Design Review: A Minibinder Against a Crocosphaera Integrase/Recombinase

The target is an integrase/recombinase from Crocosphaera, possibly a single domain of it; enzymes of this family cut and rejoin DNA. The binder is an 85-residue helical minibinder. Structures and outcomes alike are computed, not measured: each effect reported below rests on how a structure prediction model scored the interface.

Target sequence: MMNLKEQSKEKFLTTEEIQVLFNDGFTSEQERVFFGVMLFTGCHLHEACALETADVYDESGLVRDGIIIRNKNTLKTRIIPVCEPLRKLLSKYSLNRQERYLFPEESGGHIQSKTASRILKKACEKVGLLNVDTNIFRKTMVAQMMNRKTPFIS
Starting binder sequence: DIDDFFEYLLNGDAKQFLKLLIKLLKEIAKDGDSDDAAFQALQYWNQFMENLKKNDSDIDKEDYKELKSLVNKFYKKVMESDDDE

Computed backbone of the complex, before any changes:
């Protein structure tokens, strides 16, 4: 290691680590879709939690070409192109398209950031991945894009 | 128009679209260099490269060189971000 700053900021997941995390770490469809959205869009945790079905699916229930990411803290929005692996993941997602939130909770709202953080931590511990936080998804996707690979999630 | 942009990004002639993409990425760069904007720019570039590969299009060398320069700027922004969010 040549530089401690570079060492700490160069961490990202390999293709194998992504596959292990998604196949063996996450235990439900909702978990895989949630973190698949985070991986392929690079959105912040609170943005993923608050996603609405209308920002992802059109009126016919088909996945949009670009999904709308809304940030409640900055009040900014951005549109992210839907790559083919993400389109497949969202197309197969068994959610009733009439649900308001992409990731609904039994209590009537959406999944909480705290809950999603706990799920990620538990999944990473299960498969032996250390020092994983939500910033690792954005850096992982950038590394994949620079190598001209799209992460595959089965 | 955003709908036209995605149509060109996904299906368009890469030669014509490359100049539009460069113009868009320059506008994103002016928007304050946020990590979110930089990542969005990289995603647009990545989709363009997939379209270029699919269509086997011929593109202008100078435009491609300019595109690579912008992409490197956004790459550095995203990879050099502190985790102080």
């Amino acid at each position: 290691m040549m530089n401690l700053k570079e060492q700490s900021k160069e961490k990202f997941l390999t293709t194998e680590e992504i596959q292990v995390l998604f196949n063996d770490g996450f235990t439900s469809e909702q978990e895989r879709v949630f973190f698949g959205v985070m991986l392929f869009t690079g959105c912040h945790l609170h943005e993923a939690c608050a996603l609405e079905t209308a920002d992802v699916y059109d009126e016919s229930g088909l996945v949009r070409d670009g999904i709308i990411i809304r940030n409640k803290n900055t009040l900014k929005t951005r549109i992210i192109p839907v790559c083919e692996p993400l389109r497949k993941l969202l197309s197969k997602y068994s959610l009733n398209r009439q649900e308001r939130y992409l990731f609904p909770e039994e209590s009537g709202g959406h999944i909480q950031s705290k809950t999603a953080s706990r799920i990620l931590k538990k999944a990473c511990e299960k498969v032996g991945l250390l020092n994983v936080d939500t910033n690792i998804f954005r850096k992982t996707m950038v590394a994949q894009m620079m190598n001209r690979k799209t992460p595959f999630i089965s | 128009d955003i709908d036209d942009f995605f149509e060109y990004l996904l299906n368009g002639d890469a030669k014509q679209f490359l100049k539009l993409l460069i113009k868009l990425l320059k506008e994103i760069a002016k928007d304050g260099d946020s990590d979110d904007a930089a990542f969005q720019a990289l995603q647009y570039w990545n989709q363009f490269m997939e379209n270029l590969k699919k269509n086997d299009s011929d593109i202008d060398k100078e435009d491609y060189k300019e595109l690579k320069s912008l992409v490197n700027k956004f790459y550095k922004k995203v990879m050099e971000s502190d985790d102080d969010e």

The site has three parts. A target helix offers Met141, Val142, Met145 and Met146, with the basic residues Arg138 and Lys139 beside them. Strand residues Gly66, Arg78, Ile79, Ile80 and Pro81 form a second patch. Loops add Phe12, His44, Asp65, Val82, Cys83 and Arg148. The binder meets this surface with helices 1, 3 and 4. In the starting model, helix 3 lies across the centre, where Asp36 forms salt bridges with target Arg78 and Arg138. Each variant below was built on the template, meaning the best design up to that point.

1. The first variant was Asp35→Gly + Trp45→Phe, both in helix 3. The modelled interaction got weaker, so the template stayed as it was. Trp45 had packed against target Met145 and Met146, whereas Phe45 made no steady contact. Position 35 stayed at the fringe of Arg138 either way. The smaller aromatic ring probably covered less of the methionine surface, though the pairing leaves the share of each mutation open.

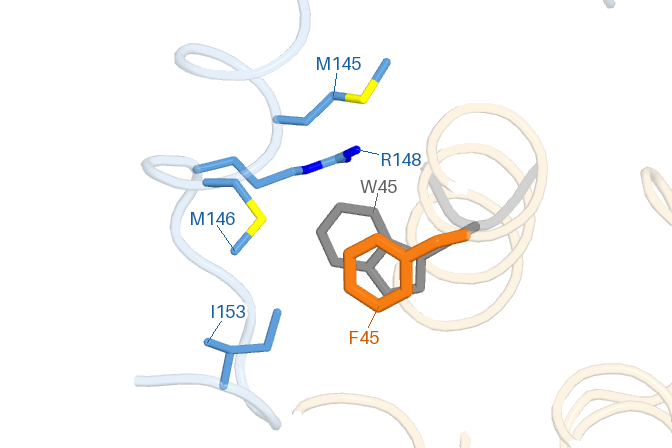
Trp45→Phe, with the old side chain in gray, the new one in orange and target residues Met145, Met146, Arg148 and Ile153 in blue. In every panel, a dashed line is a polar contact in that particular model; the text goes by what most predictions agree on, which may be fewer bonds.

2. Next came Tyr75→Met in helix 4 + Ser81→Gln in the loop near the binder's C-terminus. Predicted affinity was lower, and the template was kept. Tyr75 had packed on target Val142 and Met146; Met75 packed on Met145 and Met146 instead. Gln81 lost a marginal contact with Lys139. Nearby, Phe39, Leu42 and Trp45 each gave up one contact on the same target helix. Losing the aromatic ring may have loosened this packing, but the two mutations were not separated.

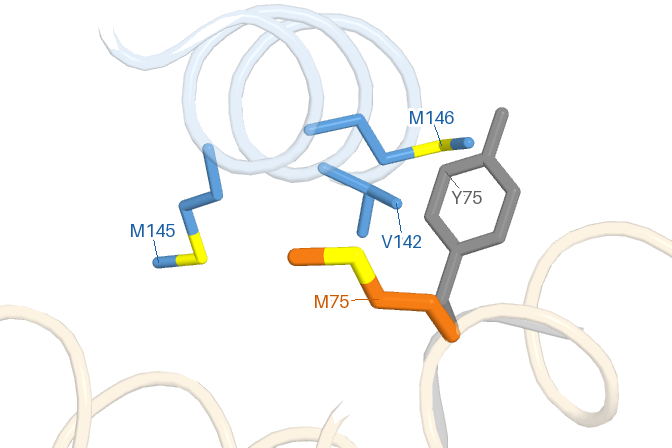
Tyr75→Met beside target Val142, Met145 and Met146.

3. Leu10→Ser in helix 1 + Asp83→Glu near the C-terminus followed. Predicted affinity was higher, and this variant became the new template. Leu10 had packed on target Asp65, a poor partner for a greasy side chain, and Ser10 made no steady contact. Glu83 came just within reach of Asn135, where Asp83 had touched nothing. Relief of the mismatch at Asp65 is a plausible reason, but the contacts are too slight to divide the credit.

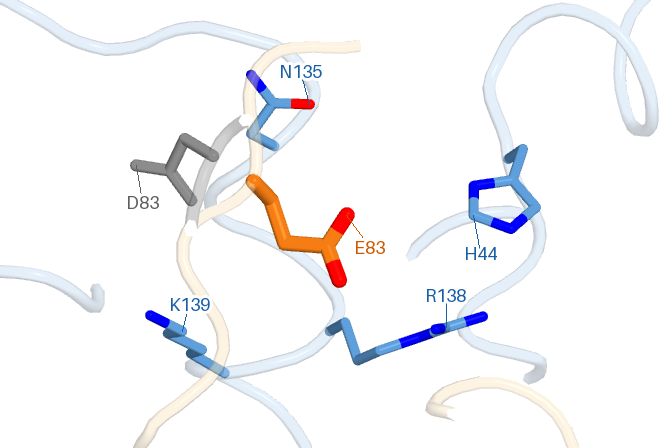
Asp83→Glu, drawn with target His44, Asn135, Arg138 and Lys139.

4. The variant Asp35→Asn in helix 3 + Val78→Arg in helix 4 was predicted to bind far more weakly, and it was not carried forward. Val78 had packed on target Arg138 and Val142; Arg78 of the binder held no steady contact, and the whole pose shifted. Position 35 again only grazed Arg138. A positive charge placed close to target Arg138 would be expected to repel it, which fits the result without proving that position 78 alone was responsible.

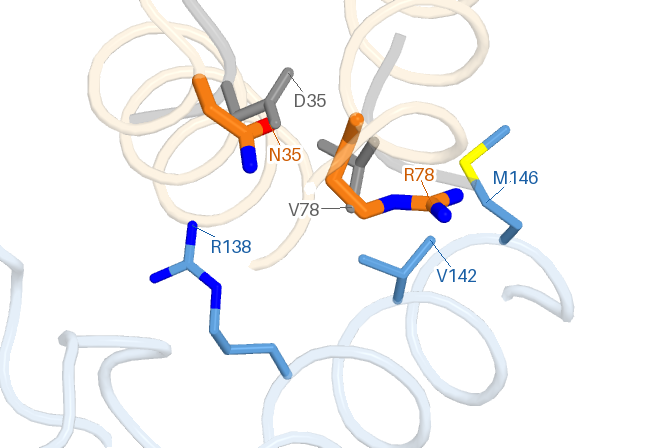
Val78→Arg and Asp35→Asn near target Arg138, Val142 and Met146.

5. Leu42→His + Tyr44→His changed two contact residues of helix 3. The modelled interaction became far weaker, and the template stood. Leu42 had packed on target Val142, while the Tyr44 side chain had hydrogen-bonded to the backbone of Ile79 and packed on Pro81. The model did not settle on a trustworthy arrangement for this variant, so its new contacts cannot be read. Swapping Leu for a more polar side chain may have cost hydrophobic packing.

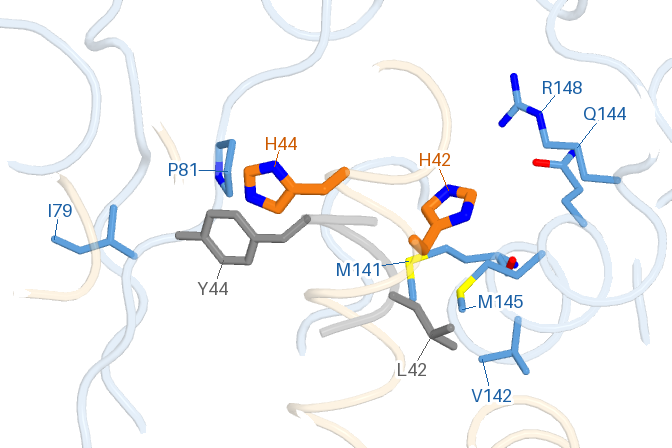
Leu42→His and Tyr44→His, with target Ile79, Pro81, Met141, Val142, Gln144, Met145 and Arg148.

6. Phe39→Leu + Gln47→Asn, also in helix 3, gave a far lower predicted affinity, and the template did not change. Phe39 had packed on target Thr41, Gly42, Arg138, Met141, Val142 and Met145; Leu39 kept only Gly42, Arg138 and Met141. Asn47 gained packing on Pro81 in place of loose contact with Val82 and Cys83. The side chain of Gln43 also picked up a hydrogen bond to the backbone of Thr41. Contact was lost at position 39 and gained elsewhere, which does not establish why the drop was so large.

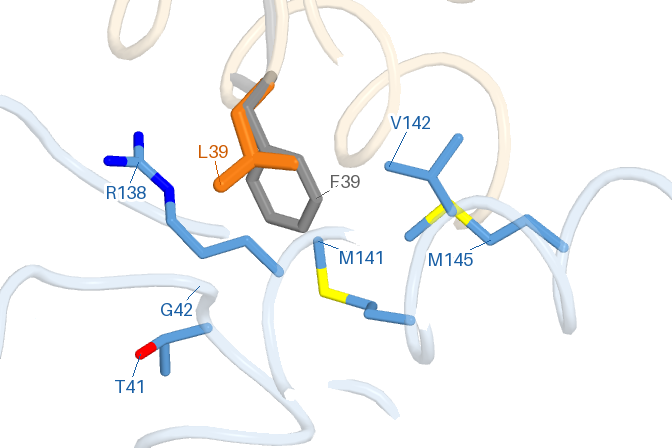
Phe39→Leu and the surrounding target residues Thr41, Gly42, Arg138, Met141, Val142 and Met145.

7. In Ser10→Lys + Gln43→Ile, one mutation fell in helix 1 and the other in helix 3. The modelled interaction got stronger, and the pair was carried forward into the template. Lys10 formed a salt bridge with target Asp65, which Ser10 had left unanswered. Ile43 gave up Gln43's side-chain hydrogen bond to the backbone of Phe40, but packed on Met141 and Met145 as well as Ile80 and Pro81. Both changes suit their surroundings, one by charge and the other by hydrophobicity, so neither can claim the gain alone.

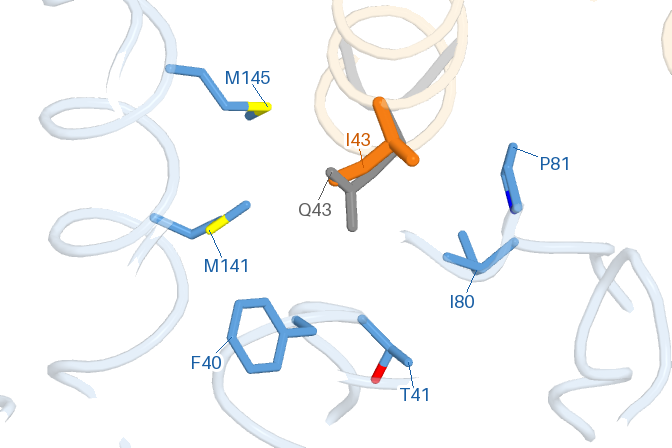
Gln43→Ile against target Phe40, Thr41, Ile80, Pro81, Met141 and Met145.

8. Phe6→Leu in helix 1 + Asp31→Glu in helix 2 lowered the predicted affinity, leaving the template in place. Phe6 had packed on target Asp65, Gly66, Ile79 and Pro81, but Leu6 reached only Pro81. Glu31 lost a faint contact with Lys76. The smaller side chain at position 6 probably covered less of the strand patch, although the second mutation may have contributed.

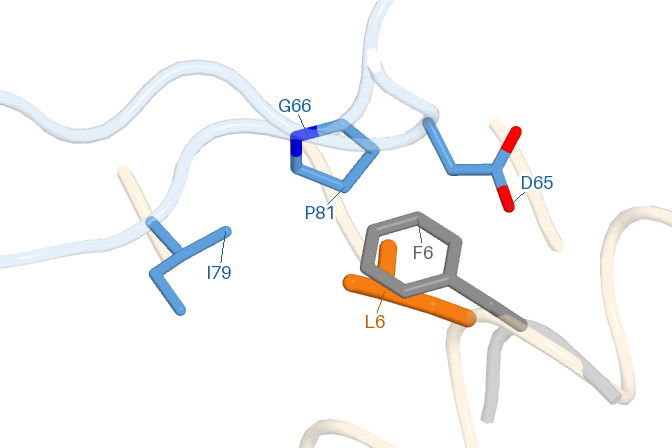
Phe6→Leu over target Asp65, Gly66, Ile79 and Pro81.

9. Tyr44→Ser + Trp45→Ile altered neighbouring positions in helix 3. Predicted affinity was far lower, and the template was retained. Ser44 lost both the hydrogen bond to the backbone of Ile79 and the packing on Pro81. Ile45 left target Met145 and Met146 for Phe152 as the pose shifted. The new pose added a salt bridge between Asp35 and Arg138, yet Ile2 and Phe6 lost contacts on the strand side. Removing two large aromatic side chains at once likely cost the binder its hold, with no way to say which mattered more.

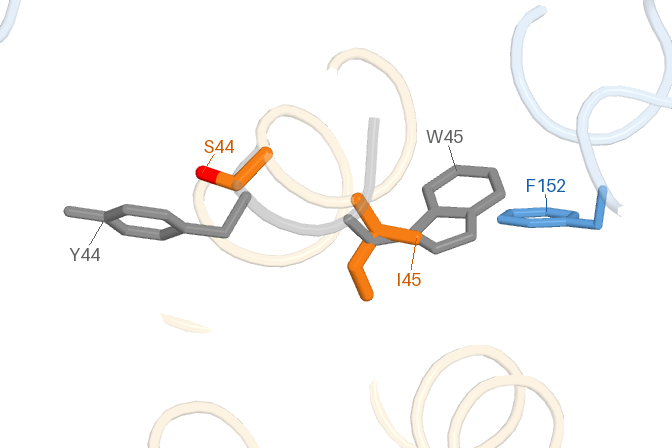
Trp45→Ile and Tyr44→Ser near target Phe152, with the old binder laid onto the new pose.

10. Phe39→Ala + Gln47→Met returned to two positions in helix 3. This time predicted affinity was higher, and the variant became the template. Ala39 kept only target Arg138 from Phe39's broad set of contacts. Met47 packed on Pro81, Val82 and Cys83, where Gln47 had packed on Pro81 alone. Ile43 also gained Thr41, and Gln40 gained Arg78. The hydrophobic Met probably suits this patch better than Gln did, but the contacts do not show whether Ala39 helped or was merely tolerated.

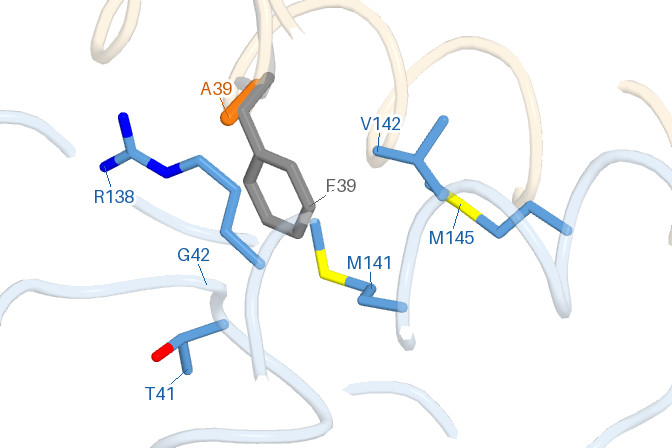
Phe39→Ala, with target Thr41, Gly42, Arg138, Met141, Val142 and Met145.

11. Asp3→Asn in helix 1 + Leu67→Ala in helix 4 left the modelled interaction essentially unchanged, and the template was not replaced. Neither position made steady contact with the target before or after. Trp45 lost its packing on Met146, with no clear effect on the outcome. Distance from the target is the simplest explanation for so little change.

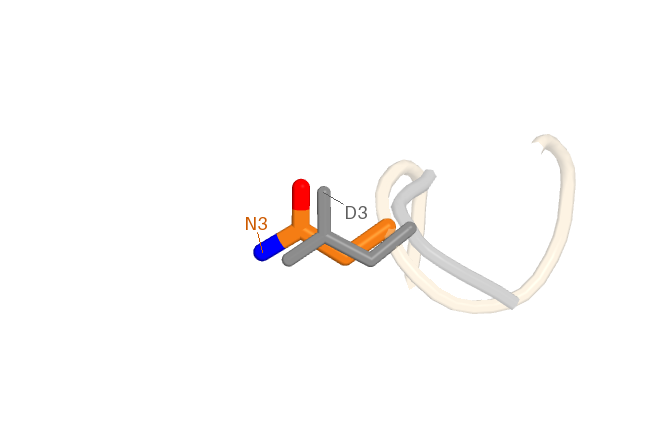
Asp3→Asn, with no target residue close enough to be drawn.

12. Asn46→Phe in helix 3 + Met79→Gln in helix 4 was predicted to bind more weakly, so the template held. Phe46 packed on target Met145, Arg148, Lys149 and Thr150, far more than Asn46 had touched. Met79 had packed on Phe12, Lys139 and Val142; Gln79 kept only Lys139, adding a side-chain hydrogen bond to its backbone. The loss of hydrophobic packing at Phe12 and Val142 may have outweighed the gains, though Phe46 could also have done harm.

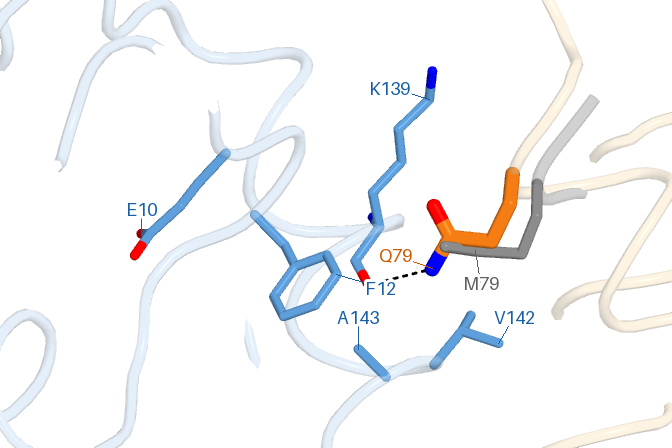
Met79→Gln near target Glu10, Phe12, Lys139, Val142 and Ala143.

13. Trp45→Phe + Met79→Gln also gave a weaker modelled interaction, and the template was unchanged. Phe45 lost Trp45's packing on target Met146. Gln79 retained the backbone hydrogen bond to Lys139 but none of Met79's side-chain packing. Less hydrophobic cover at both positions fits the drop, which cannot be split between them.

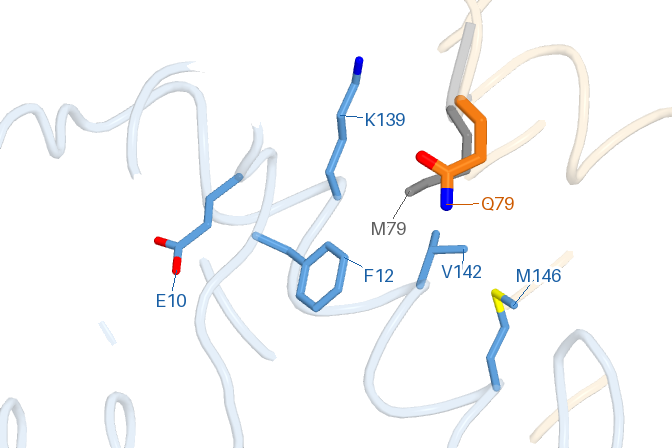
Met79→Gln with target Glu10, Phe12, Lys139, Val142 and Met146.

14. Gly12→Ser, in a binder loop, + Met79→Gln had a lower predicted affinity, and the template remained. Position 12 made no steady contact in either form. Gln79 lost all of Met79's contacts, including the backbone hydrogen bond to Lys139, and Ser81 lost its own backbone bond to the same residue. The polar side chain at 79 is the likelier cause, since it replaced a hydrophobic one at the interface, but Gly12→Ser could still have acted through the binder's fold.

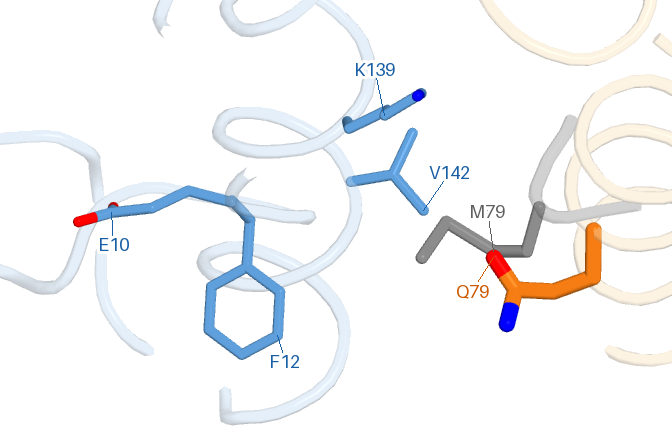
Met79→Gln and target Glu10, Phe12, Lys139 and Val142.

15. Met49→Lys in helix 3 + Tyr75→Met in helix 4 weakened the predicted binding, and the template was kept. Met49 had packed on target Arg148; Lys49 instead packed on Thr150 and hydrogen-bonded through its side chain to the backbone of Met145. Met75 held Met146 but lost Val142. Like charges may have kept Lys49 away from Arg148, while the loss of Tyr75 is an equally open explanation.

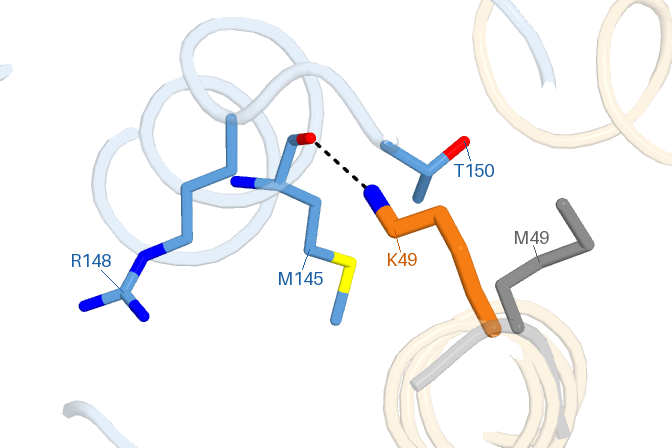
Met49→Lys among target Met145, Arg148 and Thr150.

16. Phe6→Tyr in helix 1 + Glu83→Phe near the C-terminus lowered predicted affinity, and the template stayed. Tyr6 gained side-chain hydrogen bonds to the backbones of target Asp65 and Val82 but lost Gly66. Glu83 had formed a salt bridge with Arg138; Phe83 packed on His44, Asn135 and Arg138 instead. Losing a charge pair is one plausible cost, although the overall contacts grew and do not explain the result.

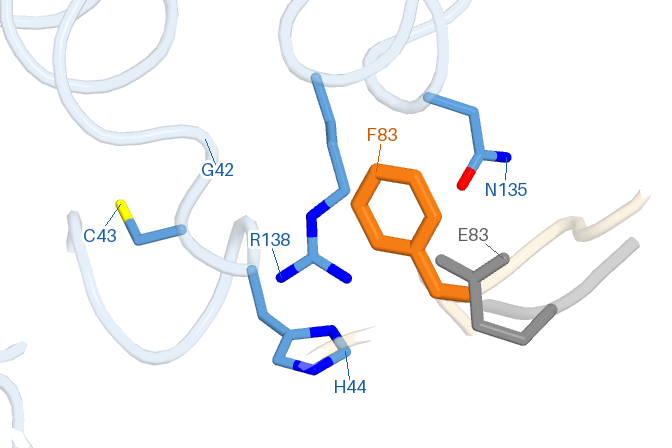
Glu83→Phe beside target Gly42, Cys43, His44, Asn135 and Arg138.

17. Phe6→Arg + Met79→Arg placed positive charge in helices 1 and 4. The modelled interaction got weaker, and the template was left alone. Arg6 formed a salt bridge with target Asp65 but lost Gly66 and Pro81. Arg79 paired with Glu10 yet gave up packing on Phe12, Lys139 and Val142. The new charge pairs apparently did not repay the lost hydrophobic packing, whichever position weighed more.

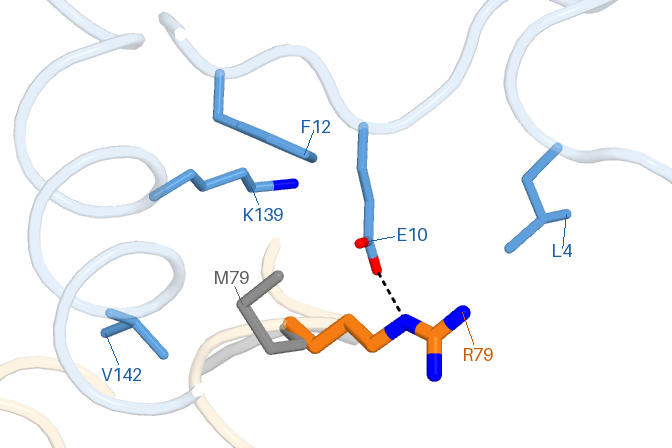
Met79→Arg with target Leu4, Glu10, Phe12, Lys139 and Val142.

The best design was therefore the variant from trial 10, predicted to bind far more strongly than the start. It carries Leu10→Lys, Phe39→Ala, Gln43→Ile, Gln47→Met and Asp83→Glu.

Final binder sequence: DIDDFFEYLKNGDAKQFLKLLIKLLKEIAKDGDSDDAAAQALIYWNMFMENLKKNDSDIDKEDYKELKSLVNKFYKKVMESDEDE

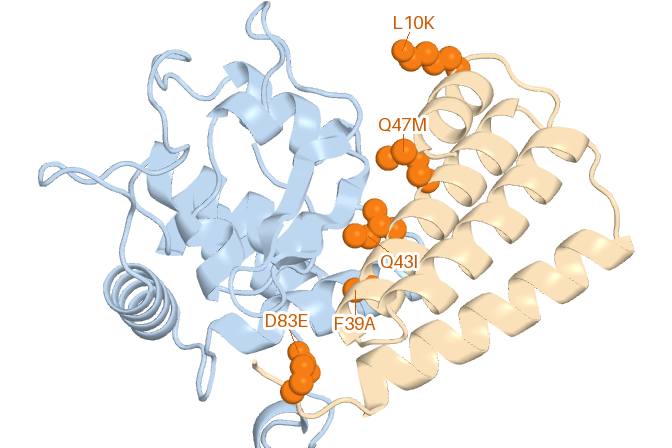
The whole final complex, with the target in pale blue, the binder in pale orange and the side chains that differ from the start as orange spheres.

What this target wants from a binder, as far as the predictions go, is hydrophobic cover flanked by well-placed charge. On the strand patch, they favor Phe at position 6: Leu, Tyr and Arg all came out weaker, each alongside another mutation. Ile43 and Met47 suit the surface around Ile80, Pro81 and Val82, though each arrived with a partner. Against the target's methionine-rich helix, the predictions favor keeping Trp45, Tyr75 and Met79, since every replacement tried there fell in a weaker variant. Position 39 is unsettled: Leu appeared in a much weaker pair and Ala in a stronger one.

Charge should answer charge. Lys10 faces Asp65, Glu83 faces Arg138, and Asp36, never varied, pairs with Arg78 and Arg138. The predictions advise against Arg at position 78, beside Arg138, and against giving up hydrophobic packing at 6 or 79 for a new salt bridge. His at 42 and 44 together, or Ser44 with Ile45, also looks unwise. As mutations always came in pairs, testing them singly would be the most useful next step.